# Shaping an antibody interface with a putative pre-16S rRNA nuclease

The antibody Fv studied here covers a mixed surface on a bacterial putative pre-16S rRNA nuclease. Strands and their connecting loop lie between helices, offering hydrophobic side chains, exposed backbone and charged groups. Every structure and binding outcome below is computed rather than measured.

Target sequence: MRWLSIDHGTKKIGLAFSDELEILASPFEVWPQEEERTLDRLARLCREEGVQALCVGLPRHKDGAESATAPAARAFGESLAARTGLPLRFVNEHLSSAEAERLLRERGVKPEKRKLLLDAAAAAVILSELLEDRRAKGIAPAELD

Starting design: VH: EVQLVQSGAEVKKPGASVKVSCKASGYEHFLAMIYWVRQAPGQGLEWIGEIAALFLKTNFNEKFKSRATLTVDTSTSTAYLELSSLRSEDTAVYYCARNSMRGYWGQGTLVTVSS VL: DIQMTQSPSSLSASVGDRVTITCKASQNIRRNLAWFQQKPGKAPKGLIRSGSTLLSGVPSRFSGSGSGTDFTLTISSLQPEDFATYYCQQGQRGTLTFGQGTKVEIK

Backbone model:
Amino acid sequence: MRWLSIDHGTKKIGLAFSDELEILASPFEVWPQEEERTLDRLARLCREEGVQALCVGLPRHKDGAESATAPAARAFGESLAARTGLPLRFVNEHLSSAEAERLLRERGVKPEKRKLLLDAAAAAVILSELLEDRRAKGIAPAELD
Amino acid sequence: EVQLVQSGAEVKKPGASVKVSCKASGYEHFLAMIYWVRQAPGQGLEWIGEIAALFLKTNFNEKFKSRATLTVDTSTSTAYLELSSLRSEDTAVYYCARNSMRGYWGQGTLVTVSS
Amino acid sequence: DIQMTQSPSSLSASVGDRVTITCKASQNIRRNLAWFQQKPGKAPKGLIRSGSTLLSGVPSRFSGSGSGTDFTLTISSLQPEDFATYYCQQGQRGTLTFGQGTKVEIK
């Protein structure tokens, strides 16, 4: 399935896609978070990009407790799923931003530009973990689980 | 808006290699997924492979896996396809596409393999 | 290895005709099928995804149907700009595979 992954934030959202084969995940874009307008724009994107499933990151504290921002991310994901009719999965965002920043640095992205791309890279890290987990469990790309 | 600009036409002899470039304009950094497809004269489309630049991960059509290399240079927002051990049947127009094959495509690069 | 077979390989039609192109997969691909249009000297353009979902900017005279192994692209009333080659494409089980193409020509 082609997945859309969302790293939800109060000011910005990071977006990433999988290929239809669920082999690769890649960052797409960082968008301003404008509530209903962003949900409408995402629903349009899902149609245009042939998205078949949604993945939303849930922030967690270092101790594993759910972050104060996780309810907002959950509500956003559920609203998007309702608008699109697409299946939704949540993924814990354990160290996804740190890993995303490390990868951007390794690819030679300059510090000021890493900040602009970080949320999209984090969405890609979250999605890559989901895809690896699905492969490890033997879930075929045409199956939801 | 993103435009994908590919390198110019090339003529190669059998056994040589070719390296086709695909530069994204309108973006500061090229981290999106890149697909590569070719089309022999008068023939249909053939998928070669794809690359996810952030992870440096690739996926290839098995037919090309031993001869094709996909790379990305993020400083120039340029993706590359290198195809080695060229044969006459590798004569084709080579295309790149960003994010998905229904999205933005490059203009194509004709590679001619002849003695 | 999923093979995609299009029918017909070519057809001649007049403006206003209803055109139907079929694509058959060698295995069940559910709805993981896309349709592309290609005009001479141009890169392919996406039309339909997931069997039946029209892409943005694609005229409503195009429609897709089918699931499993048998898929259909229909142009309800052929226009002058629709004379092109059409490809189906599947993306399942680790590979992307195109049909051989269907050329739609002016009669």

Numbering is sequential along each chain. Binder residues carry VH or VL, and unprefixed residues belong to the target. Each trial modifies the working design, the best so far, and is compared with it.

## VH F55L and VH S100G

Q: VH F55 in CDR-H2 packs against A25, L103, A124, V125 and S128, while VH S100 in CDR-H3 grazes R2 and E49. What happens when both shrink?

A: Predicted affinity is essentially unchanged, so the working design stays. Leucine keeps only A25, and glycine has no lasting contact. A new hydrogen bond from VH K57 to S128 may partly compensate.

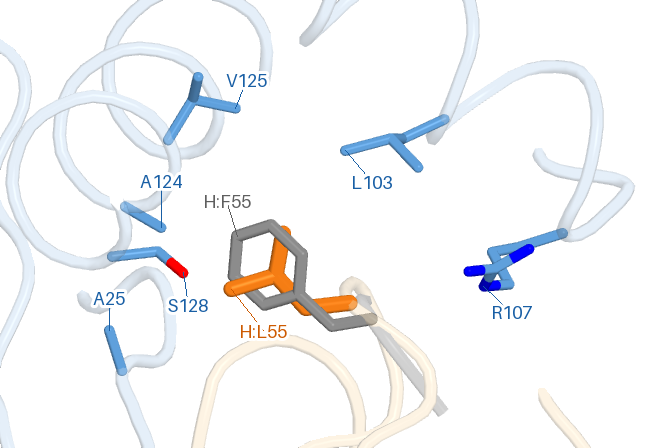
VH F55L near A25, L103 and V125, with the old side chain gray, the new orange and target residues blue. These views use one predicted model apiece and draw its polar contacts as dashes; the text follows the consensus of the predictions, so the two can differ.

## VH L31F and VL N32H

Q: VH L31 in CDR-H1 touches P27 and makes a backbone hydrogen bond with S26. VL N32 in CDR-L1 hydrogen-bonds to Q52. What do rings do here?

A: The pair is expected to enhance affinity and is kept. Phenylalanine reaches P27, L104, R107, V109 and L117, while histidine trades Q52 for A142. Broader hydrophobic packing plausibly outweighs the lost polar contacts, though either substitution could contribute.

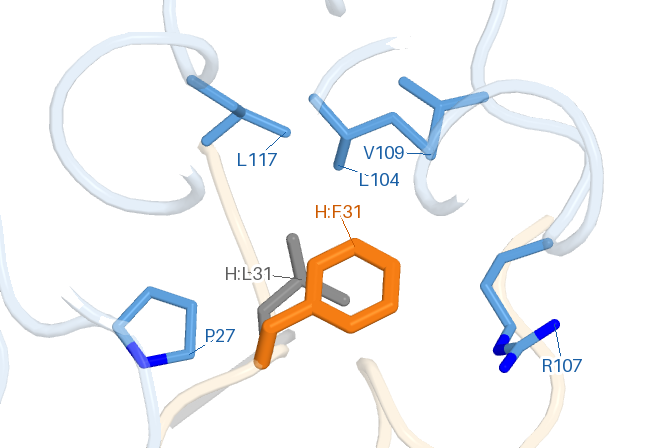
VH L31F among P27, L104, R107, V109 and L117.

## VH F55L, VH S100Q and VL S56G

Q: VH F55 lies against A25 and the helices, VH S100 brushes R2 and E49, and VL S56 in CDR-L2 skims E48. Does replacing them matter?

A: Little change in affinity is expected, and none is adopted. Leucine again retains only A25, and the others make no stable contact. The contacts do not explain this tolerance.

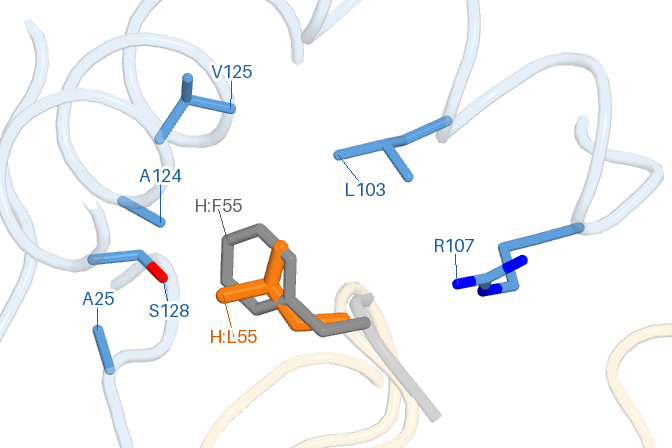
VH F55L beside A25, A124 and S128.

## VH Y27Q and VL G91V

Q: VH Y27 in CDR-H1 has no consistent partner, and VL G91 in CDR-L3 hardly reaches L21. How do glutamine and valine fare?

A: They are expected to reduce affinity and are dropped. Yet glutamine meets K113, and valine packs against E20 and L21, so the contacts leave the decline unexplained.

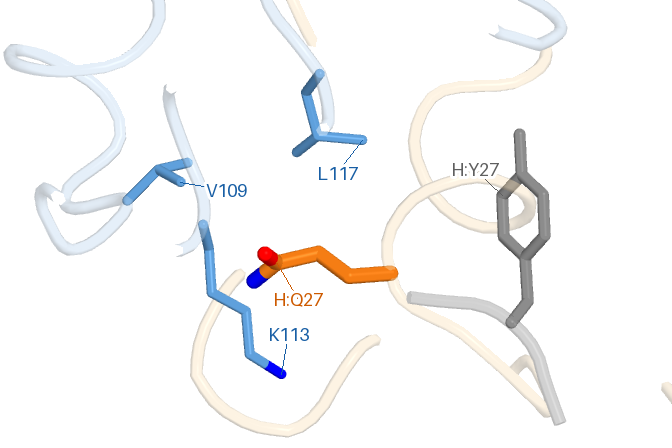
VH Y27Q near V109, K113 and L117, with the old binder laid onto the new pose.

## VH Y35K and VH L54K

Q: VH Y35 in CDR-H1 makes no regular contact. VH L54 in CDR-H2 sits among P27, L103, L104 and A121, with a backbone hydrogen bond to R107. What do lysines do?

A: A large reduction in affinity is expected, and both are discarded. No reliable binding arrangement emerges. Burying charge in the hydrophobic pocket is a likely cost, though losing tyrosine could also disturb the antibody.

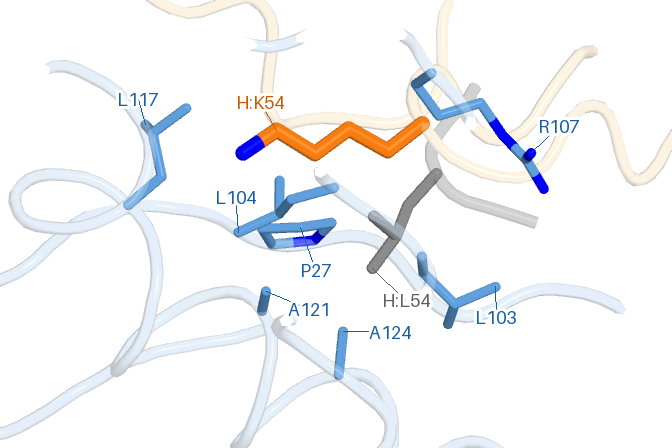
VH L54K laid onto the earlier design's pose, near P27, L103, L104 and A121.

## VH N99G and VL R93S

Q: VH N99 in CDR-H3 forms a backbone hydrogen bond with R2, whereas VL R93 in CDR-L3 lacks a steady partner. What follows from trimming both?

A: This is expected to reduce affinity, so neither stays. Glycine loses R2, and serine just reaches L21. Added flexibility may loosen CDR-H3.

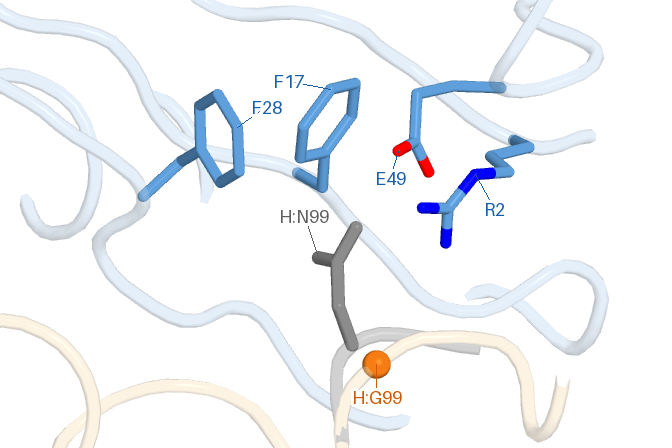
VH N99G near R2, F28 and E49.

## VH F31L and VH F55Y

Q: VH F31 covers P27, L104, R107, V109 and L117, and VH F55 spans A25 and the helices. What if one reverts and the other gains a hydroxyl?

A: Reduced affinity is predicted, and both phenylalanines remain. Leucine retreats to S26 and P27, while tyrosine keeps only L103 and S128. Either lost CDR-H1 packing or a poorly accommodated hydroxyl could be responsible.

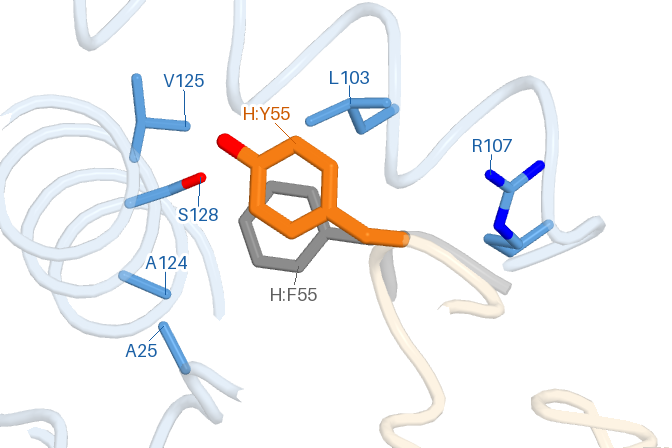
VH F55Y beside A25, L103 and S128.

## VH F30L and VL L96Y

Q: VH F30 in CDR-H1 has no persistent contact, and VL L96 in CDR-L3 rests on L21. What comes of shrinking one and enlarging the other?

A: Enhanced affinity is expected, and both join the working design. Leucine meets R107. Tyrosine packs against E20 and L21 and hydrogen-bonds to the E20 backbone. A ring with a polar tip seems suited to this loop, although its contribution is not isolated.

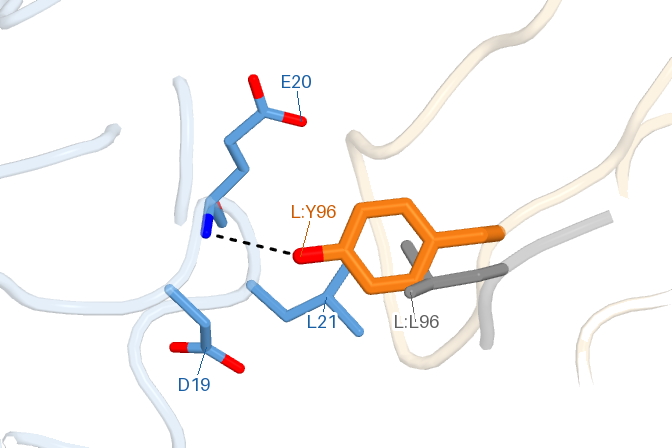
VL L96Y beside D19, E20 and L21.

## VH M33I, VH S100G and VL R93S

Q: VH M33 in CDR-H1 lies along S18, D19, L24, A25 and S26. VH S100 grazes R2, and VL R93 brushes L21, A140 and E143. How does this combination fare?

A: Affinity is expected to stay about level, and the working design stands. Isoleucine keeps all but S18, glycine has no steady partner, and serine meets P141. Another hydrophobic side chain apparently can replace methionine.

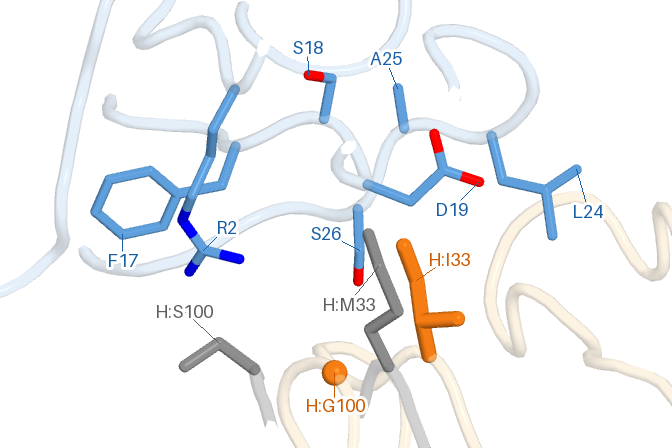
VH M33I and VH S100G with R2, D19, L24 and S26.

## VH H29W, VH K57M and VL Y96Q

Q: VH H29 in CDR-H1 lacks stable contacts. VH K57 in CDR-H2 forms a salt bridge with E132 near R135, bonds to the I23 backbone and touches L24. VL Y96 holds E20 and L21. What does replacing them do?

A: The set is expected to reduce affinity sharply and is rejected. Tryptophan finds no partner, methionine skims I23 and L24, and glutamine grazes L21. Losing both the salt bridge and the tyrosine contacts probably explains much of this.

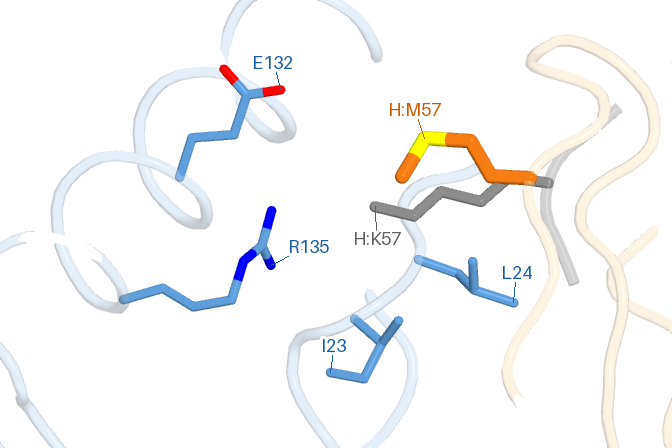
VH K57M near I23, L24, E132 and R135.

## VH K57Y and VH S100D

Q: VH K57 pairs with E132, and VH S100 lightly touches R2. What if the first loses its charge and the second becomes acidic?

A: Predicted affinity falls steeply, and neither is kept. The binder shifts, tyrosine lies against I23 and L24, and aspartate has no lasting contact. The missing salt bridge may matter, as may negative charge near E49.

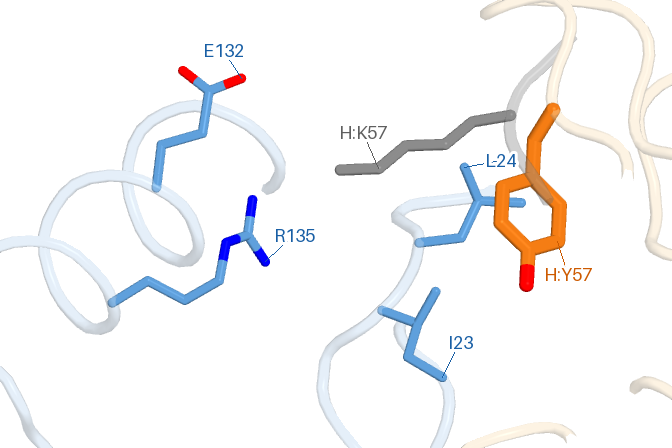
VH K57Y near I23, L24 and E132.

## VH A32T, VH M101Y and VL Q92Y

Q: VH A32 in CDR-H1 makes a backbone hydrogen bond with S26, VH M101 in CDR-H3 has no regular partner, and VL Q92 in CDR-L3 touches A142. What does added bulk do?

A: Together these are expected to enhance affinity, and all carry forward. Threonine only brushes S26, P27 and F28, and VL Y92 retains A142. VH Y101 packs against and hydrogen-bonds with both E20 and E49, making it the likeliest contributor, though an unproven one.

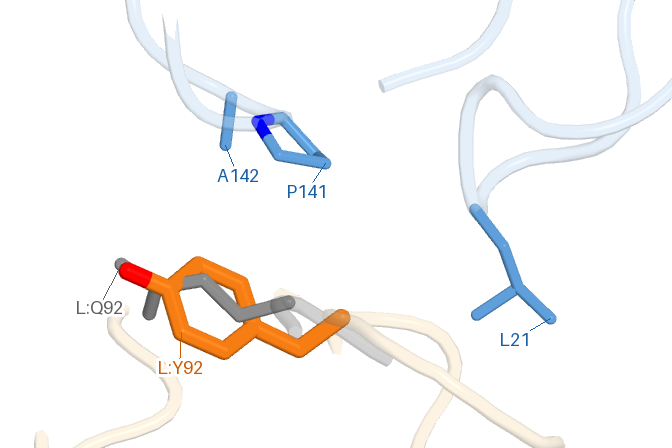
VL Q92Y beside L21, P141 and A142.

## VH L54I and VL T95S

Q: VH L54 occupies the pocket of P27, L103, L104 and A121, while VL T95 in CDR-L3 grazes L21. Do close chemical relatives behave differently?

A: No appreciable affinity change is predicted, and neither is adopted. Both preserve their contacts, suggesting that the pocket accepts different branching at the same size.

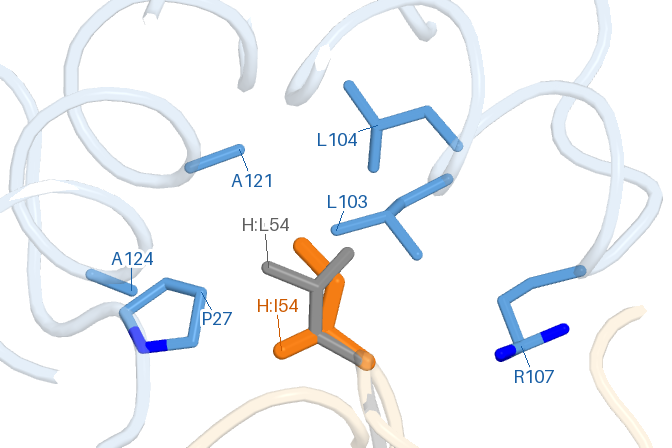
VH L54I among P27, L103, L104 and A121.

## VH L54F, VH N99S and VL Y92N

Q: VH L54 fills that pocket, VH N99 hydrogen-bonds to R2, and VL Y92 rests on A142. What if the first grows while the others shrink?

A: Greatly reduced affinity is expected, so all are dropped. Phenylalanine adds A124, but serine loses R2 and asparagine only skims L21, P141 and A142. Those losses, or crowding in the pocket, could be the cause.

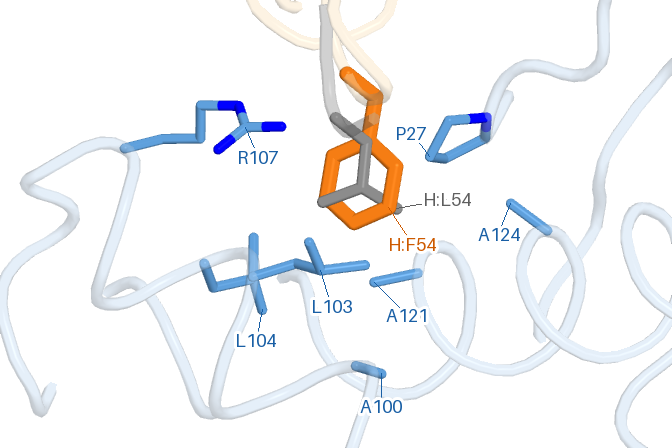
VH L54F among P27, L103, A121 and A124.

## VH M33G, VH L54M and VL Y92K

Q: VH M33 covers D19, L24, A25 and S26, VH L54 sits between P27 and the helices, and VL Y92 meets A142. How do these replacements fare?

A: They are expected to reduce affinity severely and are discarded. Glycine loses contact, methionine exchanges L104 for A100, and lysine moves to E20. Stripping away the strand packing is a plausible cause, alongside loss of the VH K57 salt bridge.

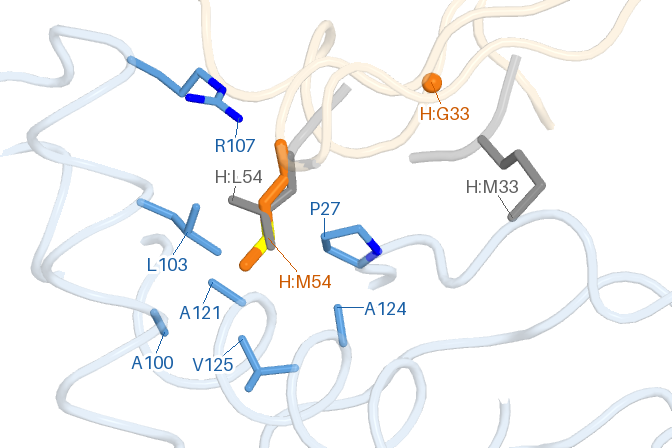
VH L54M and VH M33G with P27, A100, L103 and A121.

## VH M33Y and VH L54S

Q: VH M33 lies along D19 and L24 to S26, and VH L54 holds its pocket and R107. What do hydroxyl-bearing residues do here?

A: The prediction is a large drop in affinity, and the working design stays. Tyrosine keeps only D19 and adds a hydrogen bond to R2, while serine keeps just P27. The new bond probably cannot repay the lost hydrophobic packing.

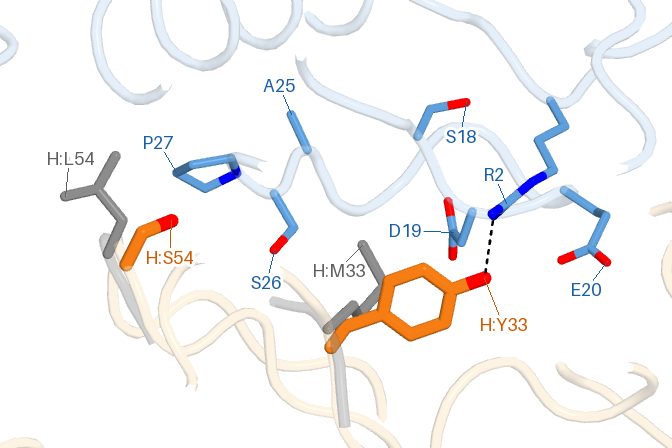
VH M33Y and VH L54S with R2, D19, S26 and P27.

## The resulting design

The best design carries VH F30L, VH L31F, VH A32T, VH M101Y, VL N32H, VL Q92Y and VL L96Y. Together they are expected to enhance affinity greatly over the start, and the interface is confidently predicted.

Final sequence: VH: EVQLVQSGAEVKKPGASVKVSCKASGYEHLFTMIYWVRQAPGQGLEWIGEIAALFLKTNFNEKFKSRATLTVDTSTSTAYLELSSLRSEDTAVYYCARNSYRGYWGQGTLVTVSS VL: DIQMTQSPSSLSASVGDRVTITCKASQNIRRHLAWFQQKPGKAPKGLIRSGSTLLSGVPSRFSGSGSGTDFTLTISSLQPEDFATYYCQQGYRGTYTFGQGTKVEIK

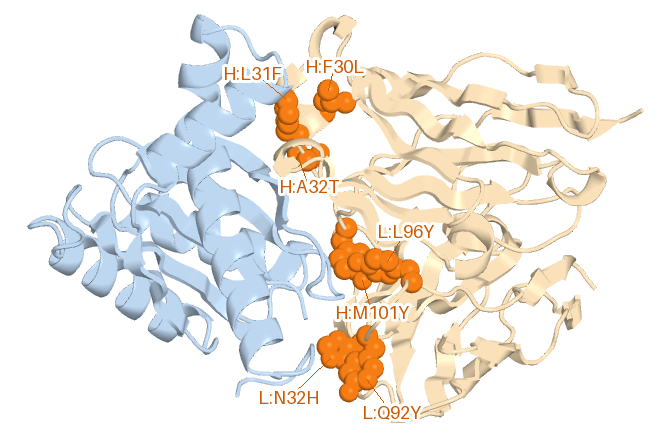
The final complex, with the target pale blue, the binder pale orange and side chains that differ from the start as orange spheres.

## What this target wants

The predictions favor a hydrophobic center: leucine or isoleucine at VH 54 between P27 and the helices, methionine or isoleucine at VH 33 along L24 to S26, and phenylalanine at VH 31 toward V109 and L117. VH 55 accepts phenylalanine or leucine.

Around it, they favor VH K57 opposite E132, VH N99 bonded to R2, tyrosines at VH 101 and VL 96 engaging E20, and VL Y92 against A142. Because substitutions come in groups, each individual preference is an inference.

The predictions argue against charged or small polar residues at VH 54, glycine or tyrosine at VH 33, and giving up the E132 or R2 partners. Phenylalanine and methionine at VH 54 also warrant caution, since both appear only in combinations expected to bind much more weakly.